The target was the sulfur carrier protein ThiS from Gammaproteobacteria.

Target sequence: MIIRVNGQPRDIPESCSAQHLITLLEMQNDKIAMEVNLEIVPRSTYSDFILKADDNVEIVRAIGGGKL

Starting nanobody (VHH) binder, numbered sequentially along the chain: QVQLQESGGGLVQAGGSLRLSCAASRSIDSLGNINWYRQPPGMQRELVATIDSNDKTYYADSVKGRFTISRDRARNTVYLQMNSLKPEDTGVYYCNALELIRGTRRAYNYWGQGTQVTVSS

Modelled complex:
């Protein structure tokens, strides 16, 4: 099925979870925030949250605090 | 409740082949996506392959052309055929199944215990 991730179309499995998506994108180790259709998806729910065709997914990385 | 049991892991020489099996305690036709993940030593779990409810398959770039996921509905089993194995394929391989809760965006998540694959040079 096709969804949009940060404005780019992506073909993912049917009934793909939010956790599965971040694993496909190799972001499983990143500190991220996710919105699906403008609604926040808490990270604690990623393994249970199921994406649907034509979902608009926005993923942002947390701003890193550099040490100097 | 679904029980998943992996088997078929072991020690193999580089360039060799293994076939992993994931046996389910319930019909795999009622499960959504069935996935293989692996955890290399000292690394996080990564997706290897997926077969969806429509038999569409997806592979990590690192295994494309070498690994094949398939299912046997009569045996309630999903296979991962691993060819042209490399030392970097070493890790614990996990079977995972998602079962959609009808009418929701939620799913039950089932995991097997894992099977060790070691590829020696």
């Amino acid at each position: 099925m096709i969804i949009r991730v940060n404005g780019q179309p992506r073909d993912i499995p049917e009934s793909c979870s939010a956790q599965h998506l971040i694993t496909l994108l190799e972001m499983q180790n990143d500190k991220i925030a996710m919105e699906v259709n403008l609604e926040i998806v808490p990270r604690s729910t990623y393994s249970d949250f199921i994406l649907k065709a034509d979902d608009n997914v926005e993923i942002v990385r947390a701003i890193g605090g550099g040490k100097l | 409740q679904v029980q998943l049991q992996e088997s078929g892991g072991g020690l193999v020489q580089a360039g060799g082949s293994l076939r992993l099996s994931c046996a389910a305690s319930r019909s795999i036709d009622s499960l959504g996506n069935i996935n293989w993940y692996r955890q290399p030593p000292g690394m996080q779990r990564e997706l290897v392959a997926t077969i969806d409810s429509n038999d569409k398959t997806y592979y990590a770039d690192s295994v494309k052309g070498r690994f094949t996921i398939s299912r046997d509905r009569a045996r309630n089993t999903v296979y991962l055929q691993m060819n042209s194995l490399k030392p970097e394929d070493t890790g614990v391989y996990y079977c995972n199944a998602l079962e959609l809760i009808r009418g929701t965006r939620r799913a039950y998540n089932y995991w097997g215990q894992g099977t060790q694959v070691t590829v020696s040079s």

All structures and binding outcomes described here were predicted by computation, not measured.

## Variant 1: Y58I and N109Q

In the starting binder, Tyr58 of CDR2 lay against target Asp11, Ile12 and Pro13, hydrogen bonding to Asp11 and the Ile12 backbone. Asn109 of CDR3 bonded to the backbone of target Ser47. Once Y58I and N109Q were made, the predicted interaction was strengthened, and this variant became the running best.

Ile58 packed against target Pro13, His20, Thr23 and Leu24, while Gln109 bonded to target Ser47 and touched Asp48. Binder Asn33 and Asn35 also gained contacts with target His20, though a few contacts elsewhere were lost. A branched aliphatic side chain may suit this largely nonpolar patch, but neither mutation could be credited alone.

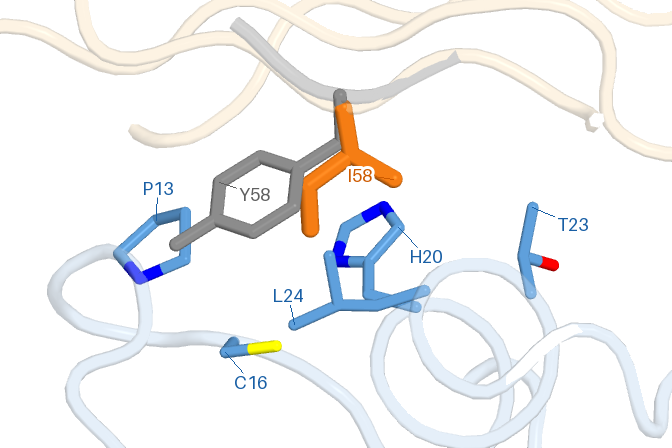
Y58I near target Pro13, His20, Thr23 and Leu24, with the old binder laid onto the new pose (old side chain gray, new one orange, target residues blue). These views use one predicted model apiece and draw its polar contacts as dashes; the text counts only contacts that most of the models share.

## Variant 2: L98I and R105M

In CDR3, Leu98 grazed target Ser17, His20, Ser47 and Ile50. Binder Arg105 packed against target Phe49 and Lys52, formed a salt bridge with Asp55, and bonded to the Ile50 backbone through both its side chain and its backbone. Predicted binding of the L98I and R105M variant was far weaker than that of the running best.

No reliable pose emerged. Methionine cannot make arginine's salt bridge, a plausible cause, although the altered branching at position 98 may have contributed.

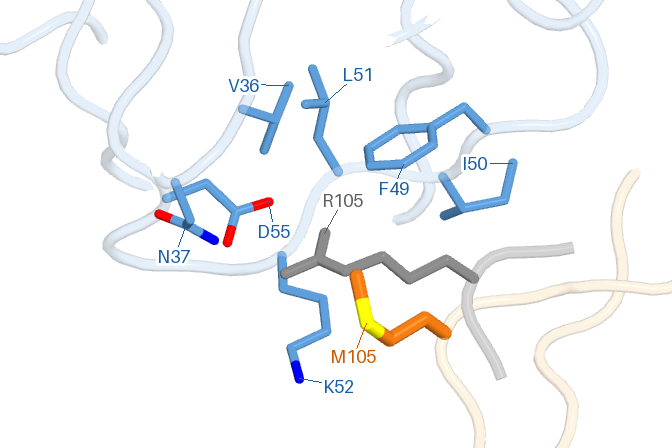
R105M among target residues including Phe49, Ile50, Lys52 and Asp55.

## Variant 3: Y59F

Tyr59 in CDR2 only brushed target Thr23. In terms of predicted binding, Y59F was neither a gain nor a loss, and the running best kept its tyrosine.

Phe59 made the same marginal contact, and binder Leu47 lost its packing against target Gln19. The hydroxyl probably contributed little at this edge of the interface.

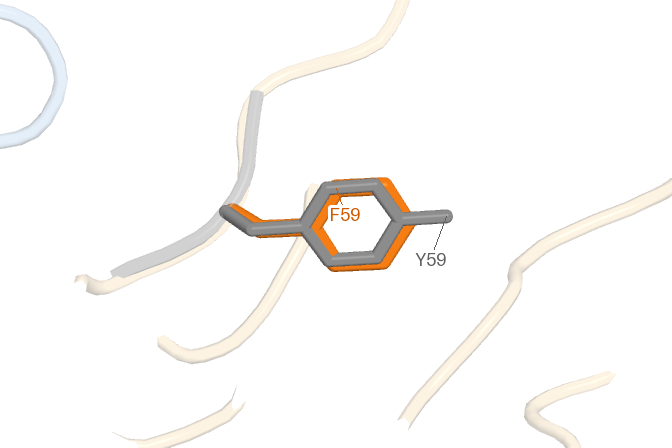
Y59F, with no target residue near enough to be drawn.

## Variant 4: R105E and R106L

Binder Arg105 and Arg106 formed salt bridges with target Asp55 and Asp48, respectively. With R105E and R106L, the binder was predicted to hold the target far less firmly than the running best did.

The complex could not be modelled with confidence. Replacing two positive side chains with an acidic and a nonpolar one probably spoiled the charge match between CDR3 and these aspartates.

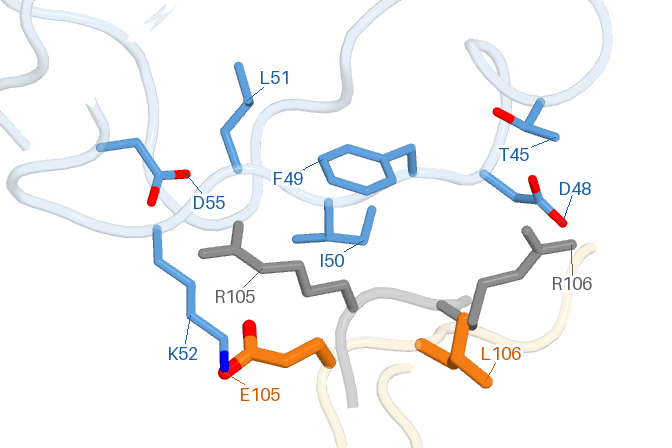
R105E and R106L laid onto the earlier pose, near target Asp48, Phe49, Lys52 and Asp55.

## Variant 5: R105E

This mutation reversed the charge of binder Arg105, the partner of target Asp55, while leaving binder Arg106 intact. R105E left predicted affinity greatly diminished versus the running best.

There was again no dependable pose, so changing position 105 was enough for a large loss. Although nearby target Lys52 might seem to invite an acid, pairing with Asp55 and donating a hydrogen bond to the Ile50 backbone apparently mattered more.

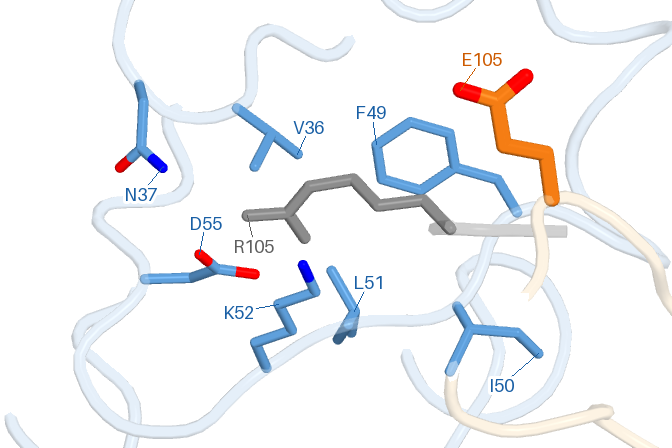
R105E laid onto the earlier pose, near target Phe49, Ile50, Lys52 and Asp55.

## Variant 6: K56N and R106T

Lys56 in CDR2 formed a salt bridge with target Asp11 and rested against Pro13, while binder Arg106 paired with target Asp48. Once K56N and R106T were made, the modelled interaction was severely undermined relative to the running best.

The binder had no trustworthy placement. Each short, neutral replacement removed a positive charge facing an aspartate, and either or both could have caused the loss.

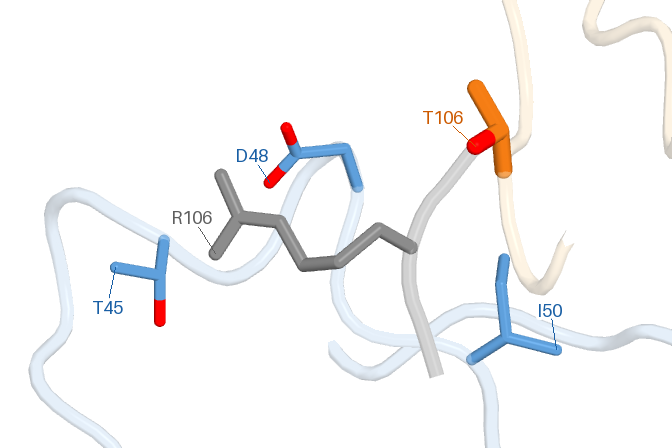
R106T laid onto the earlier pose, beside target Thr45, Asp48 and Ile50.

## Variant 7: Q109W

Binder Gln109 hydrogen bonded to target Ser47 and lay against Asp48. The Q109W variant's computed binding was far weaker than that of the running best.

Its contacts could not be reliably assigned. This polar site had accommodated both asparagine and glutamine, so the rigid indole was probably too bulky or unable to reproduce their hydrogen bonding.

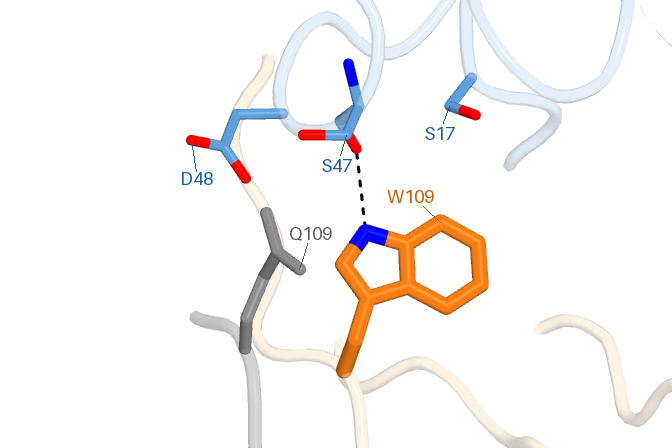
Q109W beside target Ser17, Ser47 and Asp48.

## Variant 8: I58Y and R106Q

Binder Ile58 sat against target Pro13, His20, Thr23 and Leu24, and binder Arg106 paired with target Asp48. In terms of predicted binding, I58Y with R106Q was a large step backward from the running best.

No convincing pose was found. Restoring tyrosine may have disrupted the packing against the target helix, and glutamine, though long and polar, could not preserve a salt bridge. The two effects were not separable.

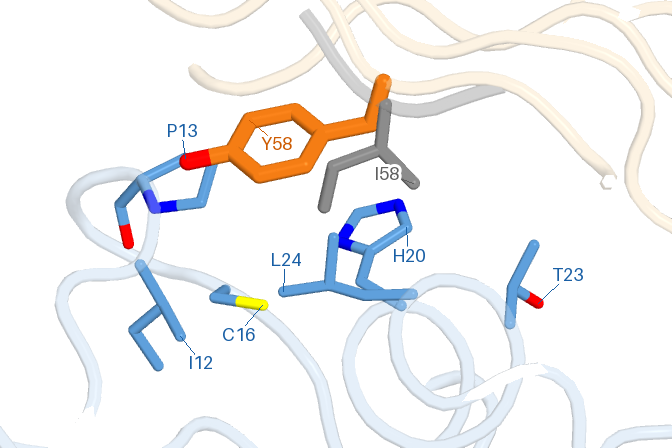
I58Y laid onto the earlier pose, near target Ile12, Pro13, His20, Thr23 and Leu24.

## Variant 9: G32S and L100S

Gly32 in CDR1 had no consistent target contact, and Leu100 in CDR3 packed against target Ile50. With G32S and L100S, the binder was predicted to hold the target far more firmly. Both joined Y58I and N109Q in the running best.

Ser32 only skimmed target Ser15, as Ser100 did target Ile50. Binder Gln109 gained packing against target Ser47, while binder Asn33 lost its bond to the target Ser15 backbone. These small shifts did not explain so large a gain. One serine or both may have favored a better loop conformation.

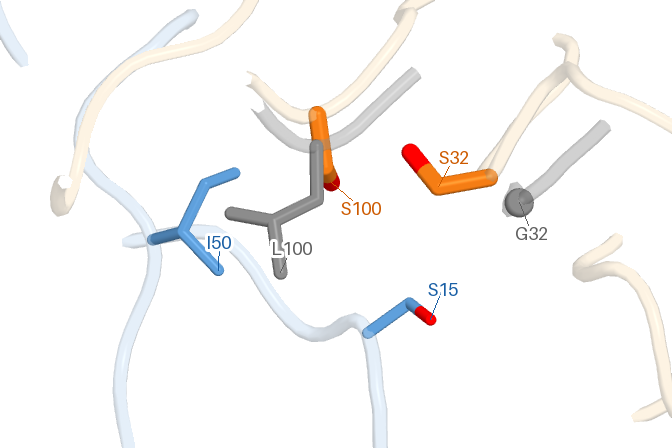
L100S and G32S with target Ser15 and Ile50.

## Variant 10: N33T and I58Y

Asn33 in CDR1 leaned on target His20, and binder Ile58 contacted target Pro13, His20 and Leu24. N33T with I58Y left predicted affinity sharply diminished versus the running best.

Thr33 merely grazed target Pro13, Glu14 and Ser15. Tyr58 recovered its original hydrogen bonds to target Asp11 and Ile12, and binder Lys56 paired with that aspartate, but framework Leu47 lost contact with target Gln19 and Gln28. This suggested that polar contacts around target Asp11 were a poor exchange for packing on the helix, though the blame could not be divided between the mutations.

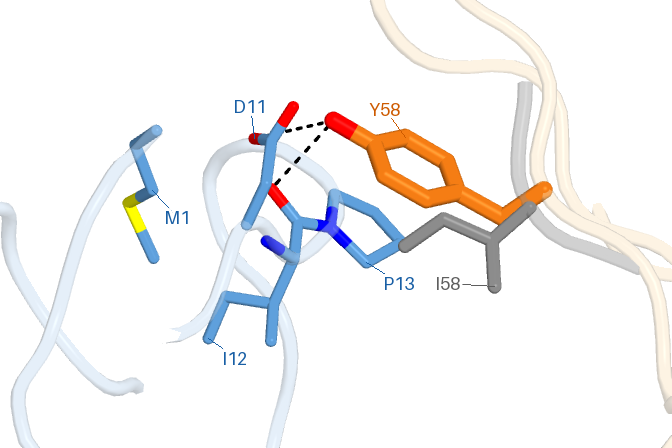
I58Y near target Met1, Asp11, Ile12 and Pro13, with the old binder laid onto the new pose.

## Variant 11: L98Y and R106P

Binder Leu98 lightly touched target Ser17, His20, Ser47 and Ile50. Binder Arg106 by now packed against target Thr45 and Asp48, besides making its salt bridge. Once L98Y and R106P were made, the predicted interaction fell far below that of the running best.

The pose was uncertain. Proline removed the charge and may have distorted CDR3, while tyrosine may have crowded the space around position 98.

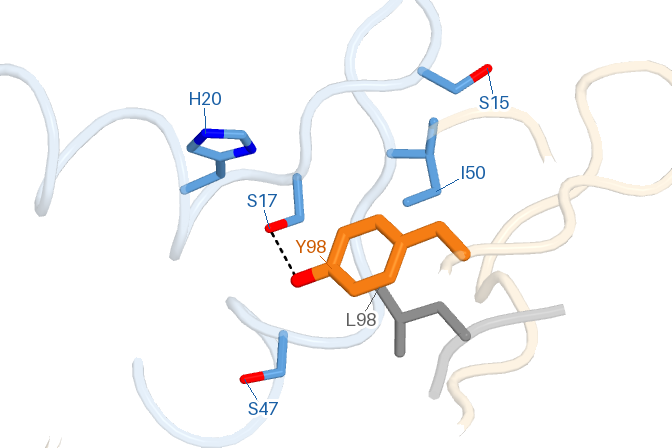
L98Y among target Ser15, Ser17, His20, Ser47 and Ile50.

## Variant 12: N33V and I58V

Binder Asn33 and Ile58 both contacted target His20, with the isoleucine also reaching target Pro13 and Leu24. For the N33V and I58V variant, modelled binding was far weaker than that of the running best.

No reliable complex was obtained. Losing an amide at one position and shortening the side chain at the other may have loosened the fit around target His20.

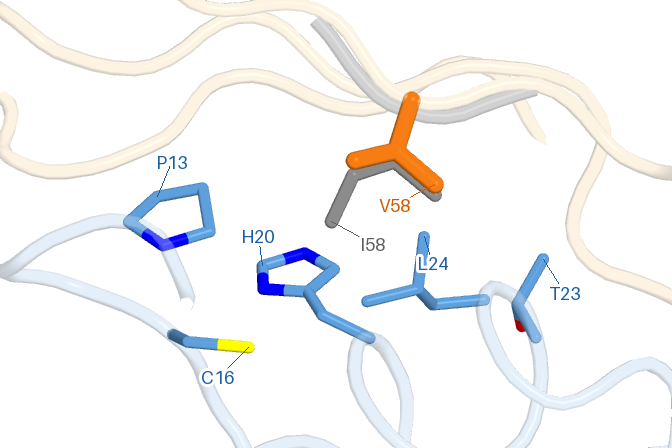
I58V laid onto the earlier pose, near target Pro13, His20, Thr23 and Leu24.

## Variant 13: I58V

Here the only change was to trim one carbon from binder Ile58, which lay against target Pro13, His20 and Leu24. In terms of computed binding, I58V was a major step backward from the running best.

Val58 packed against target Thr23 and Leu24 but no longer against Pro13 or His20. Isoleucine seemed to have the size needed to span this patch, whereas valine fell short and tyrosine lay toward target Asp11. I58V alone could therefore have accounted for the preceding variant's loss.

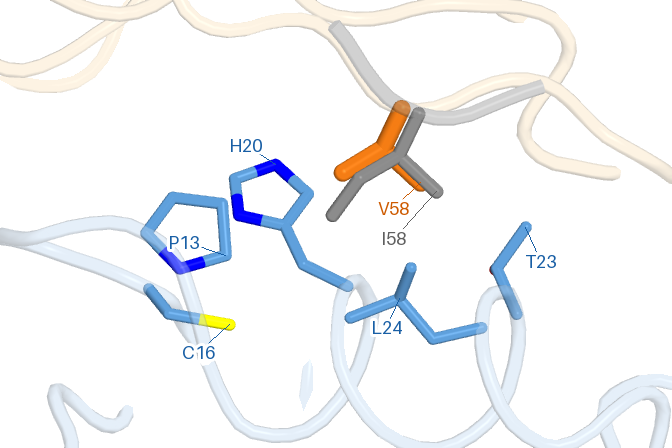
I58V with target Pro13, Cys16, His20, Thr23 and Leu24.

## Variant 14: D52E

Asp52 in CDR2 made only glancing contact with target Pro13 and Glu14. With D52E, the binder was expected to hold the target far less firmly than the running best did.

No pose was certain enough to interpret. The longer side chain may have pushed its negative charge toward target Glu14, or simply lacked room.

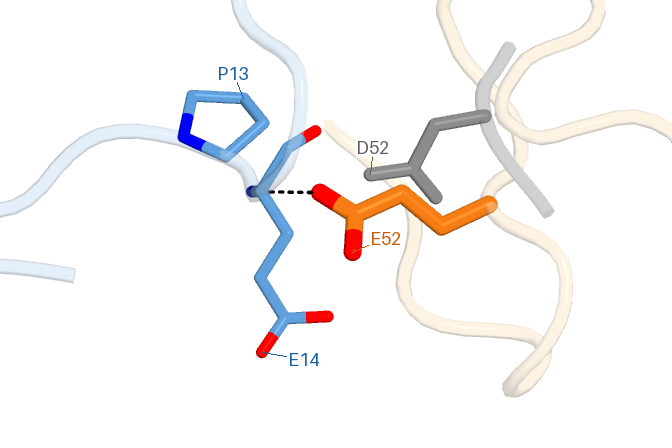
D52E beside target Pro13 and Glu14.

## Variant 15: D52N

The same binder Asp52, at the fringe of target Pro13 and Glu14, was changed to its amide. D52N improved predicted affinity over the running best and was carried forward.

Asn52 hydrogen bonded to the backbone of target Glu14. Asparagine keeps aspartate's size, sheds its charge and can donate a hydrogen bond. Taken with D52E, this suggested that a short, neutral polar group was better suited to the acidic neighbor.

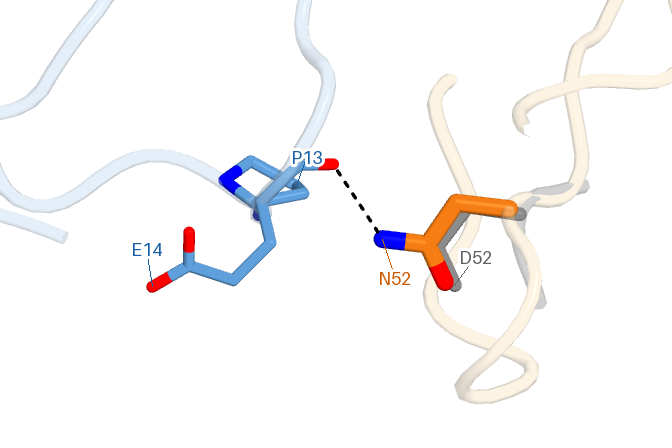
D52N beside target Pro13 and Glu14.

## Variant 16: N33S and L98F

Binder Asn33 rested on target His20, while binder Leu98 sat loosely among target Ser17, His20, Ser47 and Ile50. Once N33S and L98F were made, the computed interaction was badly undermined relative to the running best.

The binder could not be placed with confidence. Serine may have been too short to reach target His20, or phenylalanine too large for the available space.

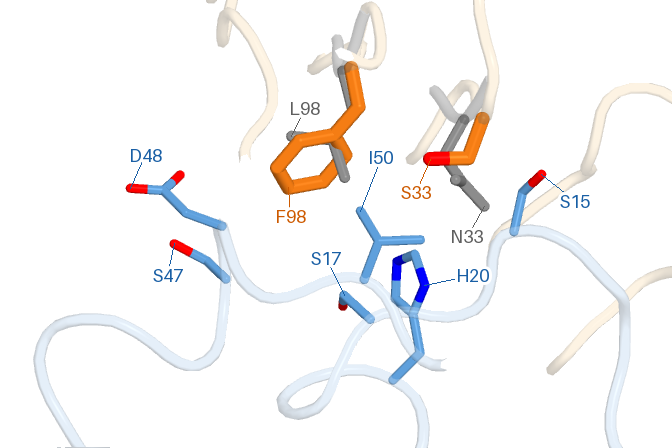
L98F and N33S near target Ser15, Ser17, His20, Ser47, Asp48 and Ile50.

## Variant 17: L98M and R105K

Binder Leu98 still grazed target Ser17, His20, Ser47 and Ile50, and binder Arg105 engaged target Phe49, Ile50, Lys52 and Asp55. Predicted binding of the L98M and R105K variant was weaker than that of the running best.

Met98 made similarly faint contacts, adding target Asp48. Lys105 retained the packing, the salt bridge and the bond between backbones, but lost the side-chain hydrogen bond to the target Ile50 backbone. Keeping the charge may explain why the loss was milder than in variants carrying R105M or R105E. The remaining deficit could reflect the missing bond or the methionine.

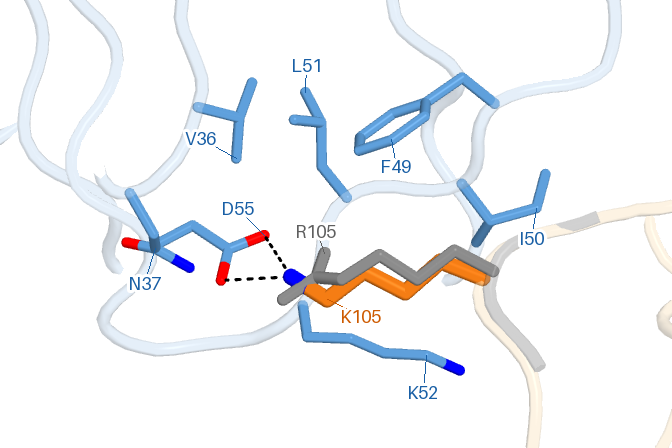
R105K among target residues including Phe49, Ile50, Lys52 and Asp55.

## Final design

The best design overall was variant 15, carrying G32S, D52N, Y58I, L100S and N109Q. Its predicted binding was far better than that of the starting nanobody, and its interface was modelled with confidence.

Final sequence: QVQLQESGGGLVQAGGSLRLSCAASRSIDSLSNINWYRQPPGMQRELVATINSNDKTIYADSVKGRFTISRDRARNTVYLQMNSLKPEDTGVYYCNALESIRGTRRAYQYWGQGTQVTVSS

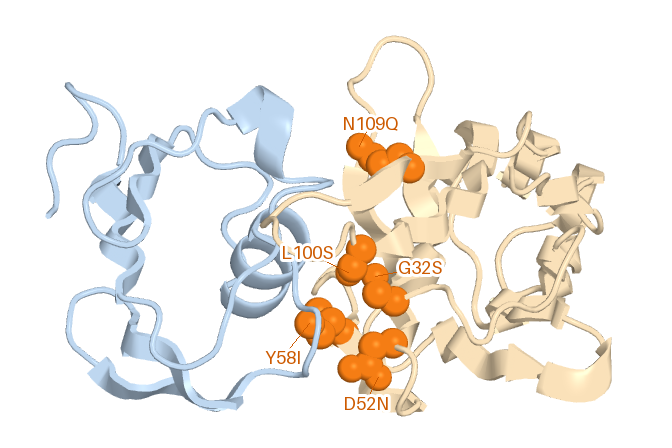
The whole final complex, with the target pale blue, the binder pale orange and side chains that differ from the start as orange spheres.

## What the predictions favored

The predictions favored a binder gripping two regions of ThiS. At target Pro13 and the helix bearing His20, Thr23 and Leu24, they preferred an aliphatic side chain with isoleucine's reach at binder position 58. Binder Asn33, Asn35, Leu47 and Thr50 surrounded target His20, and a short neutral amide at binder position 52 suited the target Glu14 backbone.

Along target Ser47 to Asp55, they favored arginine at binder positions 105 and 106, facing target Asp55 and Asp48, and glutamine at binder position 109. The backbones of binder Arg105 and Ala107 also bonded to this loop. Serines at binder positions 32 and 100 were favored as a pair, for unclear reasons.

The clearest things to avoid in the binder were an acid at 105, glutamate at 52, valine at 58 and tryptophan at 109, each costly by itself. Every variant that restored Tyr58 or replaced Asn33, Leu98 or Arg106 was also predicted to bind less well, but those mutations always came with another, so the case against each was less direct.